The target, a KTSC domain-containing protein from the Rhizobium/Agrobacterium group: MVASDAGENRRLELKPLKSTLIEAIAYDRDSRRLTVYFMDGHVGQFLHVPEGVVLGLELAASPGSFYVSEIRDKYERA

The starting antibody Fv: VH: EVQLVESGGGLVQPGGSLRLSCAASGFYFSRYGMNWVRQAPGKGLEWVSYISADGSTTYYADSVKGRFTISRDNAKNSLYLQMNSLRAEDTAVYYCARDLYPAWYYSGPSAFWYWGQGTLVTVSS VL: DIVMTQSPLSLPVTPGEPASISCRSSQSLLDSDGYNNLDWYLQKPGQSPQLLIYLASKRASGVPDRFSGSGSGTDFTLKISRVEAEDVGVYYCMQTLTPPTFGQGTRLEIK

The site centered on a target loop running through Leu14, Lys15, Pro16, Leu17 and Lys18. It also took in helical Arg10, the strand residues Glu23 and Tyr37, and a loop bearing Met39 and Asp40. At the start, CDR-H3 lay against Leu14, Pro16, Lys18, Arg10 and Tyr37, while CDR-H1 reached Glu23 and Asp40. CDR-L1 met Arg11, and CDR-L2 met Leu17 and Lys18.

All structures and all changes in binding described here came from computation, not from experiment. Each design was built from, and compared with, the best one so far, called the reference. Antibody residues are marked VH or VL and numbered sequentially along each chain; unmarked residues belong to the target.

The first design combined VH Tyr32→Ile in CDR-H1 with VL Ser61→Asn in CDR-L2, and it ranked lower than the starting Fv. VH Tyr32 had hydrogen-bonded to Glu23, which an isoleucine side chain cannot do. VL Ser61 had rested on Leu17 and bonded to the Lys18 backbone. The new complex could not be modelled reliably, and either replacement might have been responsible.

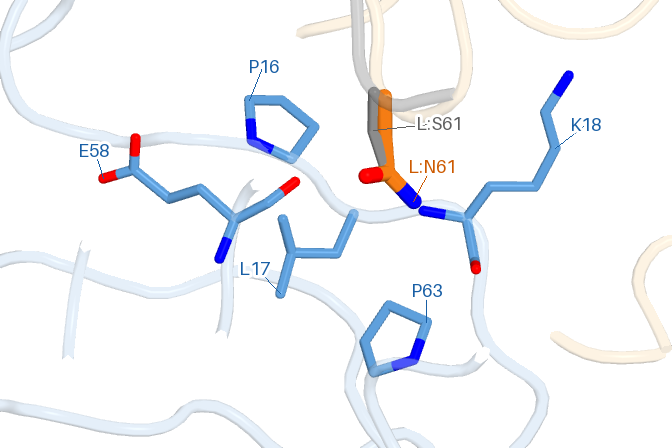
VL Ser61→Asn laid onto the reference pose near target Pro16, Leu17 and Lys18, with the old side chain gray, the new one orange and target residues blue. Each close-up shows one of several predicted models, with close polar atoms joined by dashes; the text counts only contacts that most of the models share.

VH Gly26→Met, in CDR-H1, left the ranking essentially unchanged. Glycine had only grazed Met39, and the much longer methionine did no more. The position apparently lay too far out for added bulk to matter, and glycine stayed.

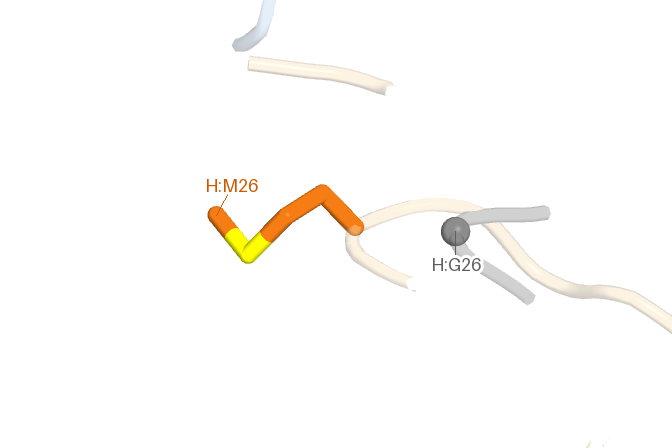
VH Gly26→Met, with no target residue near enough to be drawn.

A design carrying VH Trp113→Ile and VL Asp33→Thr was inferior by the score. In CDR-H3, VH Trp113 had packed against Lys18, whose long aliphatic stem suits a flat ring, whereas VL Asp33 in CDR-L1 had no stable partner. Losing the ring was the more obvious suspect, but no dependable pose emerged and the two effects could not be separated.

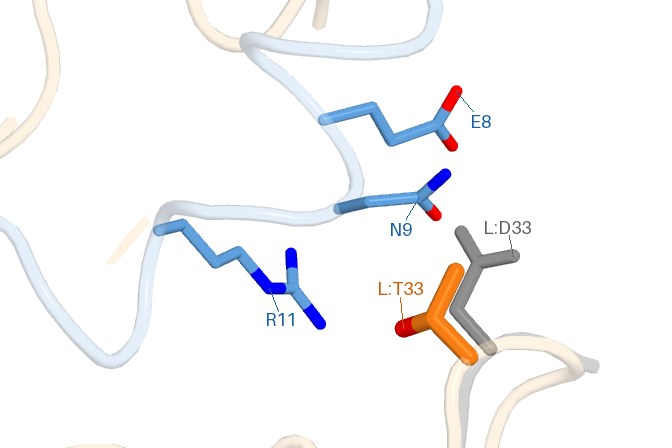
VL Asp33→Thr laid onto the reference pose near target Glu8, Asn9 and Arg11.

With VL Asp33→Asn alone, the design ranked higher and became the reference. The replacement removed a negative charge while keeping nearly the same shape. Neither residue held a steady contact with the target, although VH Tyr106 now packed on Met1. Any benefit seemed indirect, and the contacts at the replaced position did not explain it.

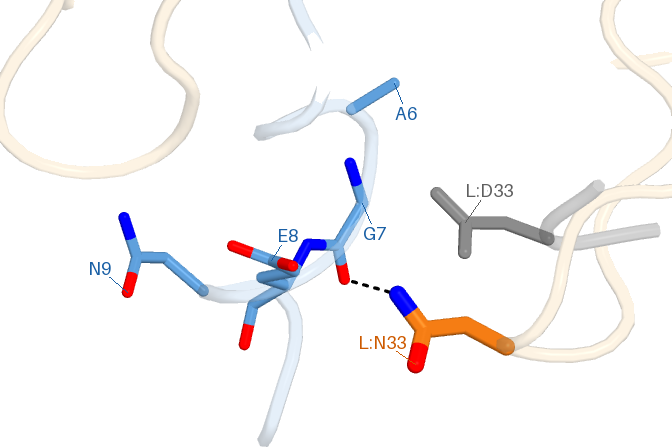
VL Asp33→Asn beside target Ala6, Gly7, Glu8 and Asn9.

Next came VH Tyr28→Ser in CDR-H1, which ranked about level with the reference and was not kept. The tyrosine had lain against Met39 and Asp40 and hydrogen-bonded to the Asp40 backbone, while serine made no lasting contact. VH Arg31 regained a salt bridge to Glu23 seen in the starting Fv, perhaps offsetting the loss. A residue can look well engaged and still be dispensable.

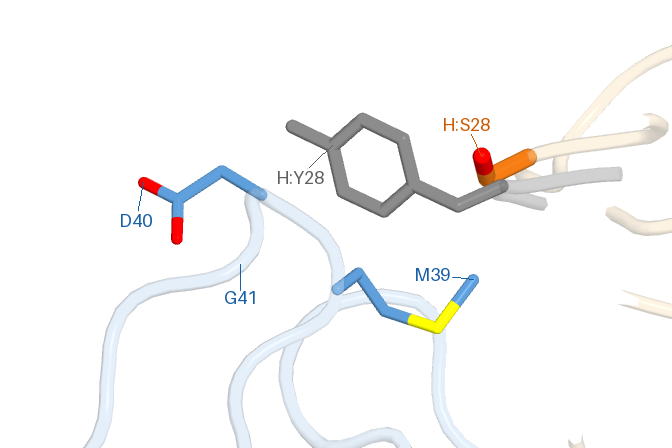
VH Tyr28→Ser beside target Met39, Asp40 and Gly41.

VH Tyr106→Asp ranked far lower. This CDR-H3 tyrosine had packed on Met1, and with aspartate there the model found no convincing pose. A short, charged side chain is a poor partner for methionine, though the ring may also have helped the long CDR-H3 loop keep its shape.

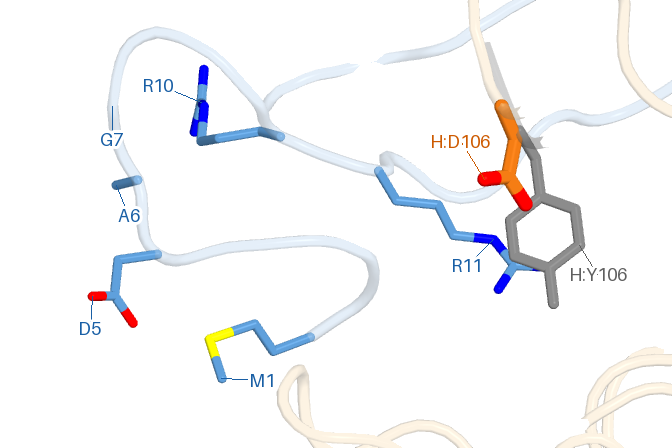
VH Tyr106→Asp near target Met1, Asp5, Arg10 and Arg11.

Two CDR-H3 replacements together, VH Pro109→Val and VH Trp113→Gln, gave a design far inferior by the score. The proline had touched Met1, and the tryptophan had covered Pro16, Leu17 and Lys18. Valine lacks proline's restraint on the backbone, and glutamine offers much less nonpolar surface than tryptophan. Either loss could have mattered, and the resulting pose was too uncertain to say which.

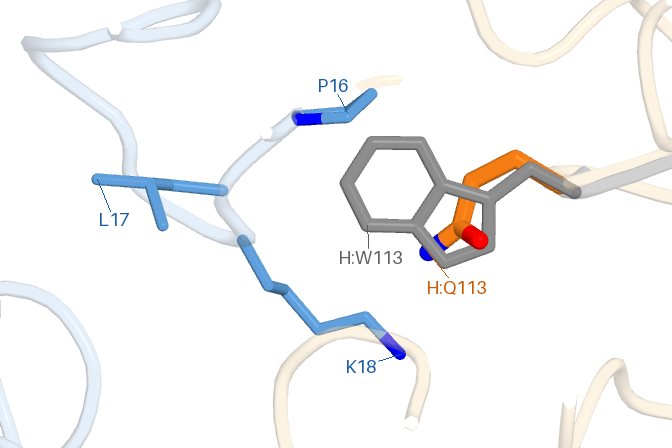
VH Trp113→Gln laid onto the reference pose at target Pro16, Leu17 and Lys18.

Pairing VH Tyr105→Gln with the framework replacement VL Tyr54→Phe put the design far below the reference. VH Tyr105, in CDR-H3, had both packed on Leu14 and hydrogen-bonded to its backbone, while VL Tyr54 had only brushed Leu14, Lys15 and Pro16. Glutamine can form hydrogen bonds but cannot supply a ring's packing, so it was the likelier cause. That remained an inference, with two replacements and no trustworthy pose.

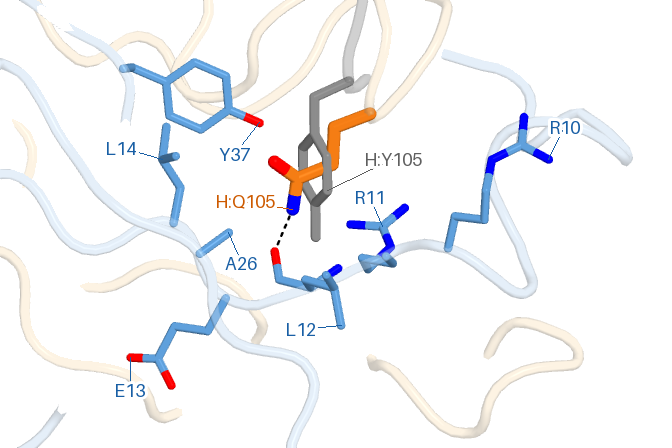
VH Tyr105→Gln among target Arg10, Leu12, Leu14 and Tyr37.

The design with VH Tyr28→Arg was superior by the score and took over as the reference. Arginine gave up the tyrosine's packing and its bond to the Asp40 backbone, and only skimmed Met39 and Gly41, so direct contacts did not account for the gain. A positive charge near acidic Glu23 and Asp40 offered a plausible reason, and would also explain why neutral serine had brought no benefit.

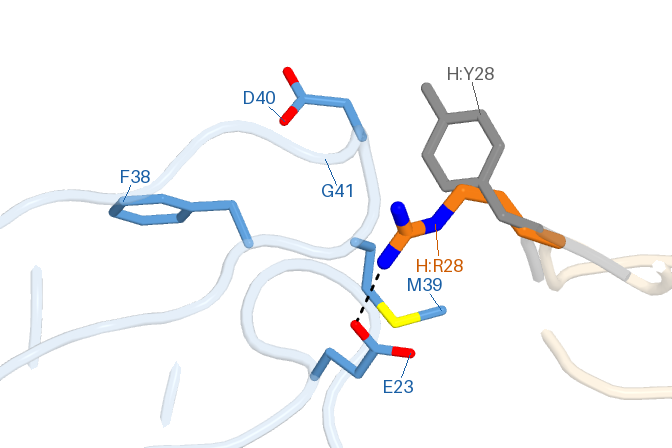
VH Tyr28→Arg near target Glu23, Met39, Asp40 and Gly41.

Combining VH Tyr101→Phe in CDR-H3 with VL Arg59→Gln in CDR-L2 lowered the ranking. The tyrosine had packed on Leu14 and Pro16, and phenylalanine kept only Pro16. A backbone hydrogen bond between VL Arg59 and Lys15 disappeared, as did the packing and hydrogen bonding of VL Ser61 with Lys18. CDR-L2 seemed to have loosened its hold, but this design alone could not assign the cause.

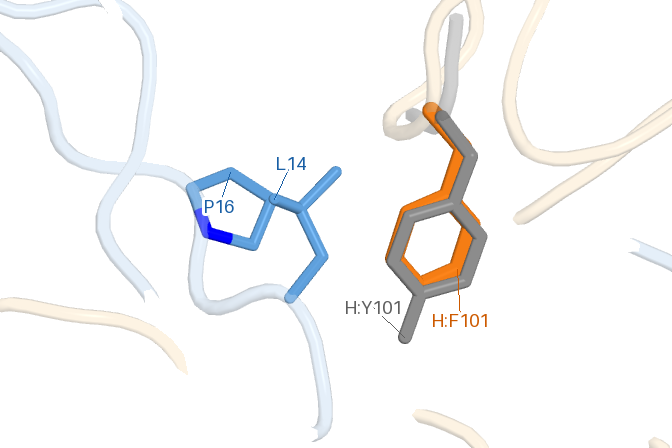
VH Tyr101→Phe beside target Leu14 and Pro16.

VH Tyr101→Leu, made by itself, was far inferior by the score. The ring's packing on Leu14 and Pro16 gave way to a complex that could not be placed with confidence. Leucine is hydrophobic, so that property was apparently not enough. The spot probably needed the reach and flat face of an aromatic ring, which stacks well on proline.

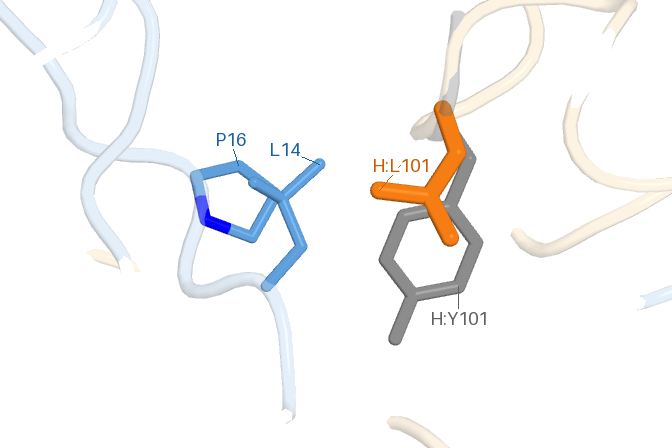
VH Tyr101→Leu laid onto the reference pose at target Leu14 and Pro16.

Restoring the original residue with VL Asn33→Asp made no real difference to the ranking, so asparagine stayed. It had lightly touched Ser4, and aspartate found no steady partner. The earlier advantage of asparagine did not reappear now that VH Arg28 was present, suggesting that it depended on context.

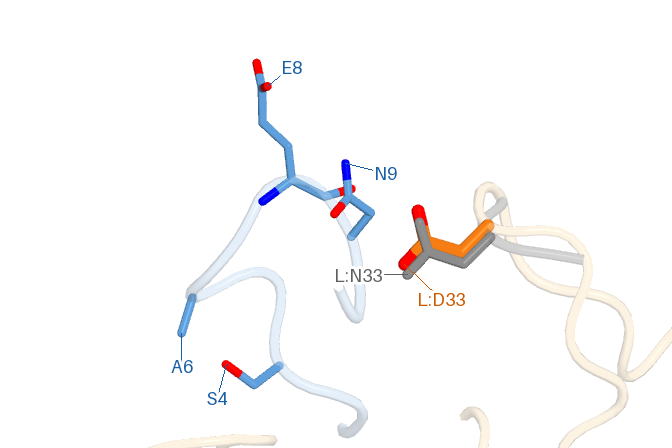
VL Asn33→Asp near target Ser4, Ala6, Glu8 and Asn9.

In the framework, VL Tyr54→Glu ranked lower. The tyrosine's slight contact with Leu14, Lys15 and Pro16 vanished, and the pose shifted. VL Lys58 lost a salt bridge to Glu13, and VL Ser61 left Lys18 to bond with the Pro16 backbone, while VL Gly62 gained a backbone hydrogen bond with the target's Glu58. Despite touching so little, the tyrosine may have helped hold CDR-L2 in register.

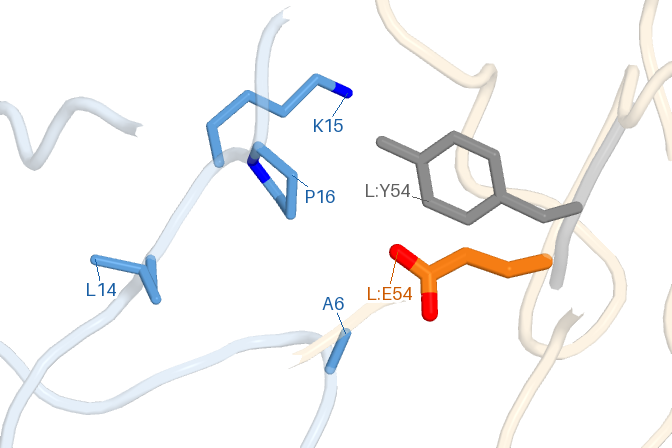
VL Tyr54→Glu near target Leu14, Lys15 and Pro16.

A design with VH Tyr101→Thr ranked far below the reference and yielded no reliable pose. Threonine kept a hydroxyl group but was probably too short to span Leu14 and Pro16 as tyrosine had. Taken with the leucine result, this pointed to the ring as the important feature.

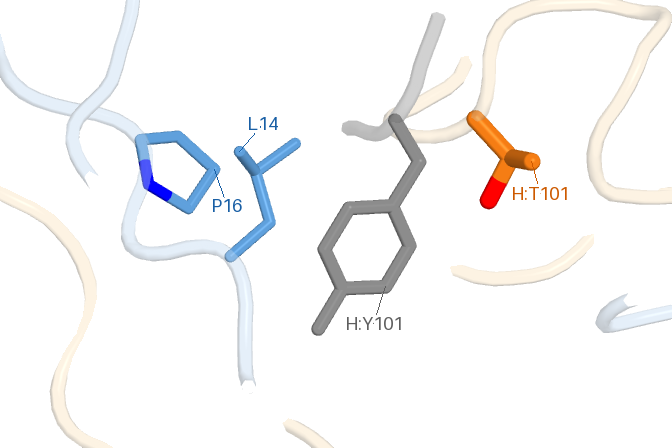
VH Tyr101→Thr laid onto the reference pose at target Leu14 and Pro16.

VL Ser61→Tyr proved far inferior by the score. Like serine, tyrosine packed on Leu17 and Lys18, and it also reached the target's Pro63, while VH Arg28 picked up contact with Asp40. However, the hydrogen bond to the Lys18 backbone was exchanged for one to the backbone of the target's Ala60. The added contacts did not help, which suggested that the position suited a small side chain able to bond at close range.

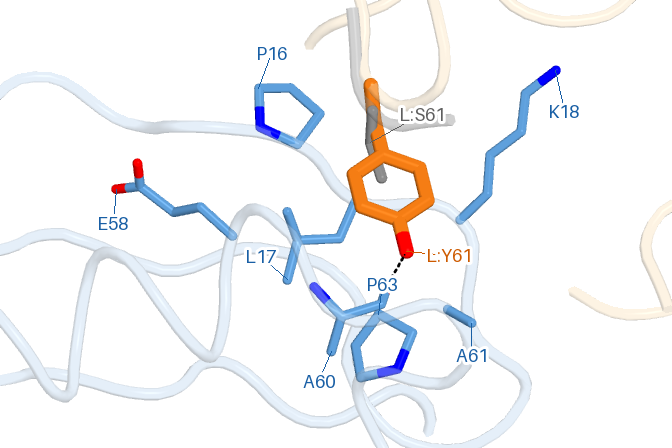
VL Ser61→Tyr among target Leu17, Lys18, Ala60 and Pro63.

Together, VH Tyr101→Phe and VL Asn33→Asp ranked higher, and both entered the reference. Phenylalanine packed on Leu14 and Pro16 as tyrosine had, and the light touch of VL position 33 moved from Ser4 to Ala6 and Arg10. Aspartate alone had been neutral, so the gain probably came from phenylalanine or from the pairing; a ring without a hydroxyl may better suit this nonpolar patch. The result also cast suspicion on VL Arg59→Gln in the earlier pairing.

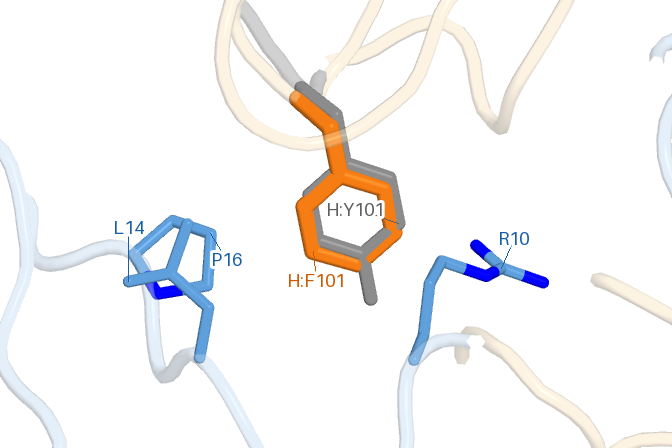
VH Tyr101→Phe with target Arg10, Leu14 and Pro16.

The combination of VH Thr58→Ile and VH Trp113→Phe was superior by the score and became the reference. VH position 58, in CDR-H2, had no stable target contact before or after. Phenylalanine preserved the packing on Pro16, Leu17 and Lys18, and neighboring VH Tyr114 now also lay against Lys18. The smaller ring may have let the loop settle closer, but neither replacement was tested alone, so neither could be credited.

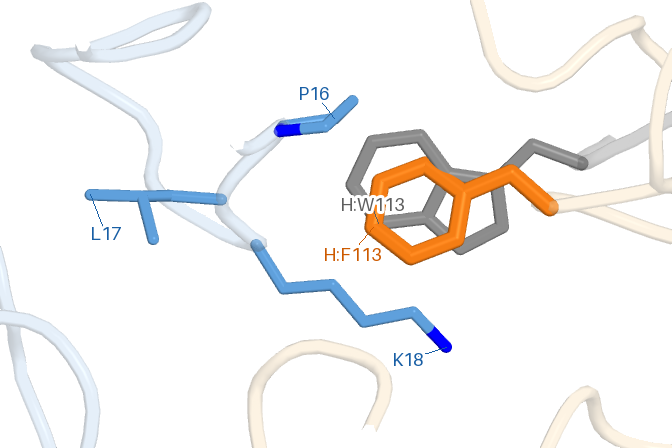
VH Trp113→Phe against target Pro16, Leu17 and Lys18.

VH Arg28→Ser with VL Tyr35→Asn ranked lower, leaving the reference in place. By then VH Arg28 had formed a salt bridge with Glu23 and a hydrogen bond to the Met39 backbone, while VL Tyr35 in CDR-L1 packed on Arg10 and bonded to its backbone. Neither shorter side chain held on to the target, and the pose moved. A VH Arg31 salt bridge to Glu23 and VL Lys58 packing on Glu13 appeared but evidently did not compensate. The cost could not be divided between the replacements.

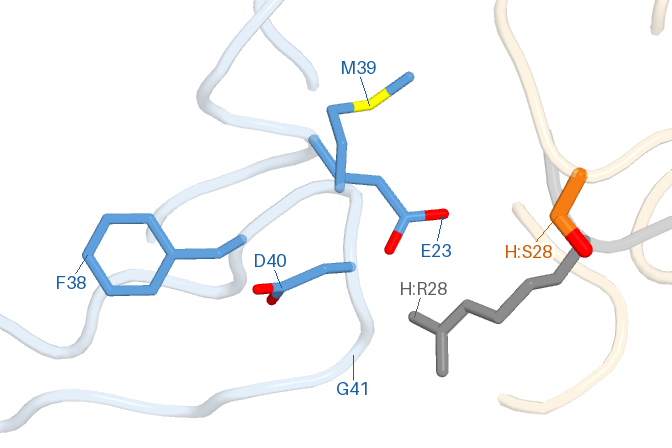
VH Arg28→Ser near target Glu23, Met39 and Asp40.

The best design overall had this sequence: VH: EVQLVESGGGLVQPGGSLRLSCAASGFRFSRYGMNWVRQAPGKGLEWVSYISADGSTIYYADSVKGRFTISRDNAKNSLYLQMNSLRAEDTAVYYCARDLFPAWYYSGPSAFFYWGQGTLVTVSS VL: DIVMTQSPLSLPVTPGEPASISCRSSQSLLDSDGYNNLDWYLQKPGQSPQLLIYLASKRASGVPDRFSGSGSGTDFTLKISRVEAEDVGVYYCMQTLTPPTFGQGTRLEIK

It ranked far higher than the starting Fv, and its interface was modelled with confidence. It carried VH Tyr28→Arg, Thr58→Ile, Tyr101→Phe and Trp113→Phe, with VL back at its original sequence.

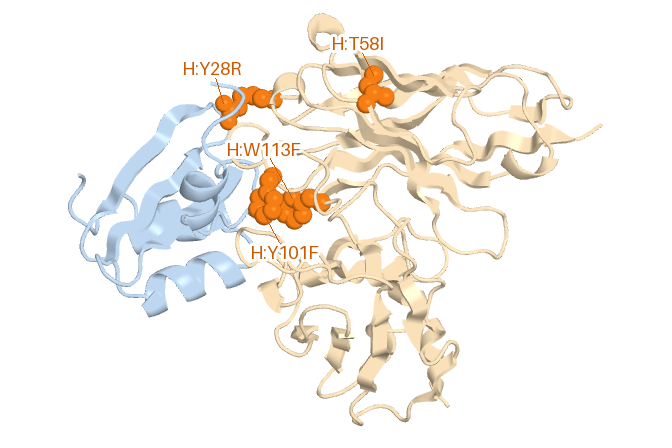
The whole final complex, with the target pale blue, the antibody pale orange and side chains that differ from the start as orange spheres.

Above all, the predictions favored aromatic rings along the target's loop from Leu14 to Lys18. VH Phe101 covered Leu14 and Pro16, and VH Phe113 covered Pro16, Leu17 and Lys18. VH Trp104 packed on Leu14 and Tyr37, and VH Tyr105 added a hydrogen bond to the Leu14 backbone. Around this core they favored complementary polar groups: VH Arg28 and VH Tyr32 at Glu23, VL Lys58 at Glu13, VL Arg59 at the Lys15 backbone and a small VL Ser61 at the Lys18 backbone. Arg10 was met by the rings of VH Tyr105, VH Tyr106 and VL Tyr35 and by salt bridges from VL Asp31 and VL Asp33, although aspartate at the latter position had shown no advantage alone.

The predictions disfavored leucine or threonine at VH 101, an acid at VH 106 or VL 54, and a bulky ring at VL 61. Designs that removed the ring from VH 32, VH 105, VH 113 or VL 35 also ranked lower, though always alongside a second replacement. The strongest predicted binding came from keeping the aromatic core, leaving the close backbone bonds of CDR-L2 intact, and placing a positive charge by the target's acidic Glu23.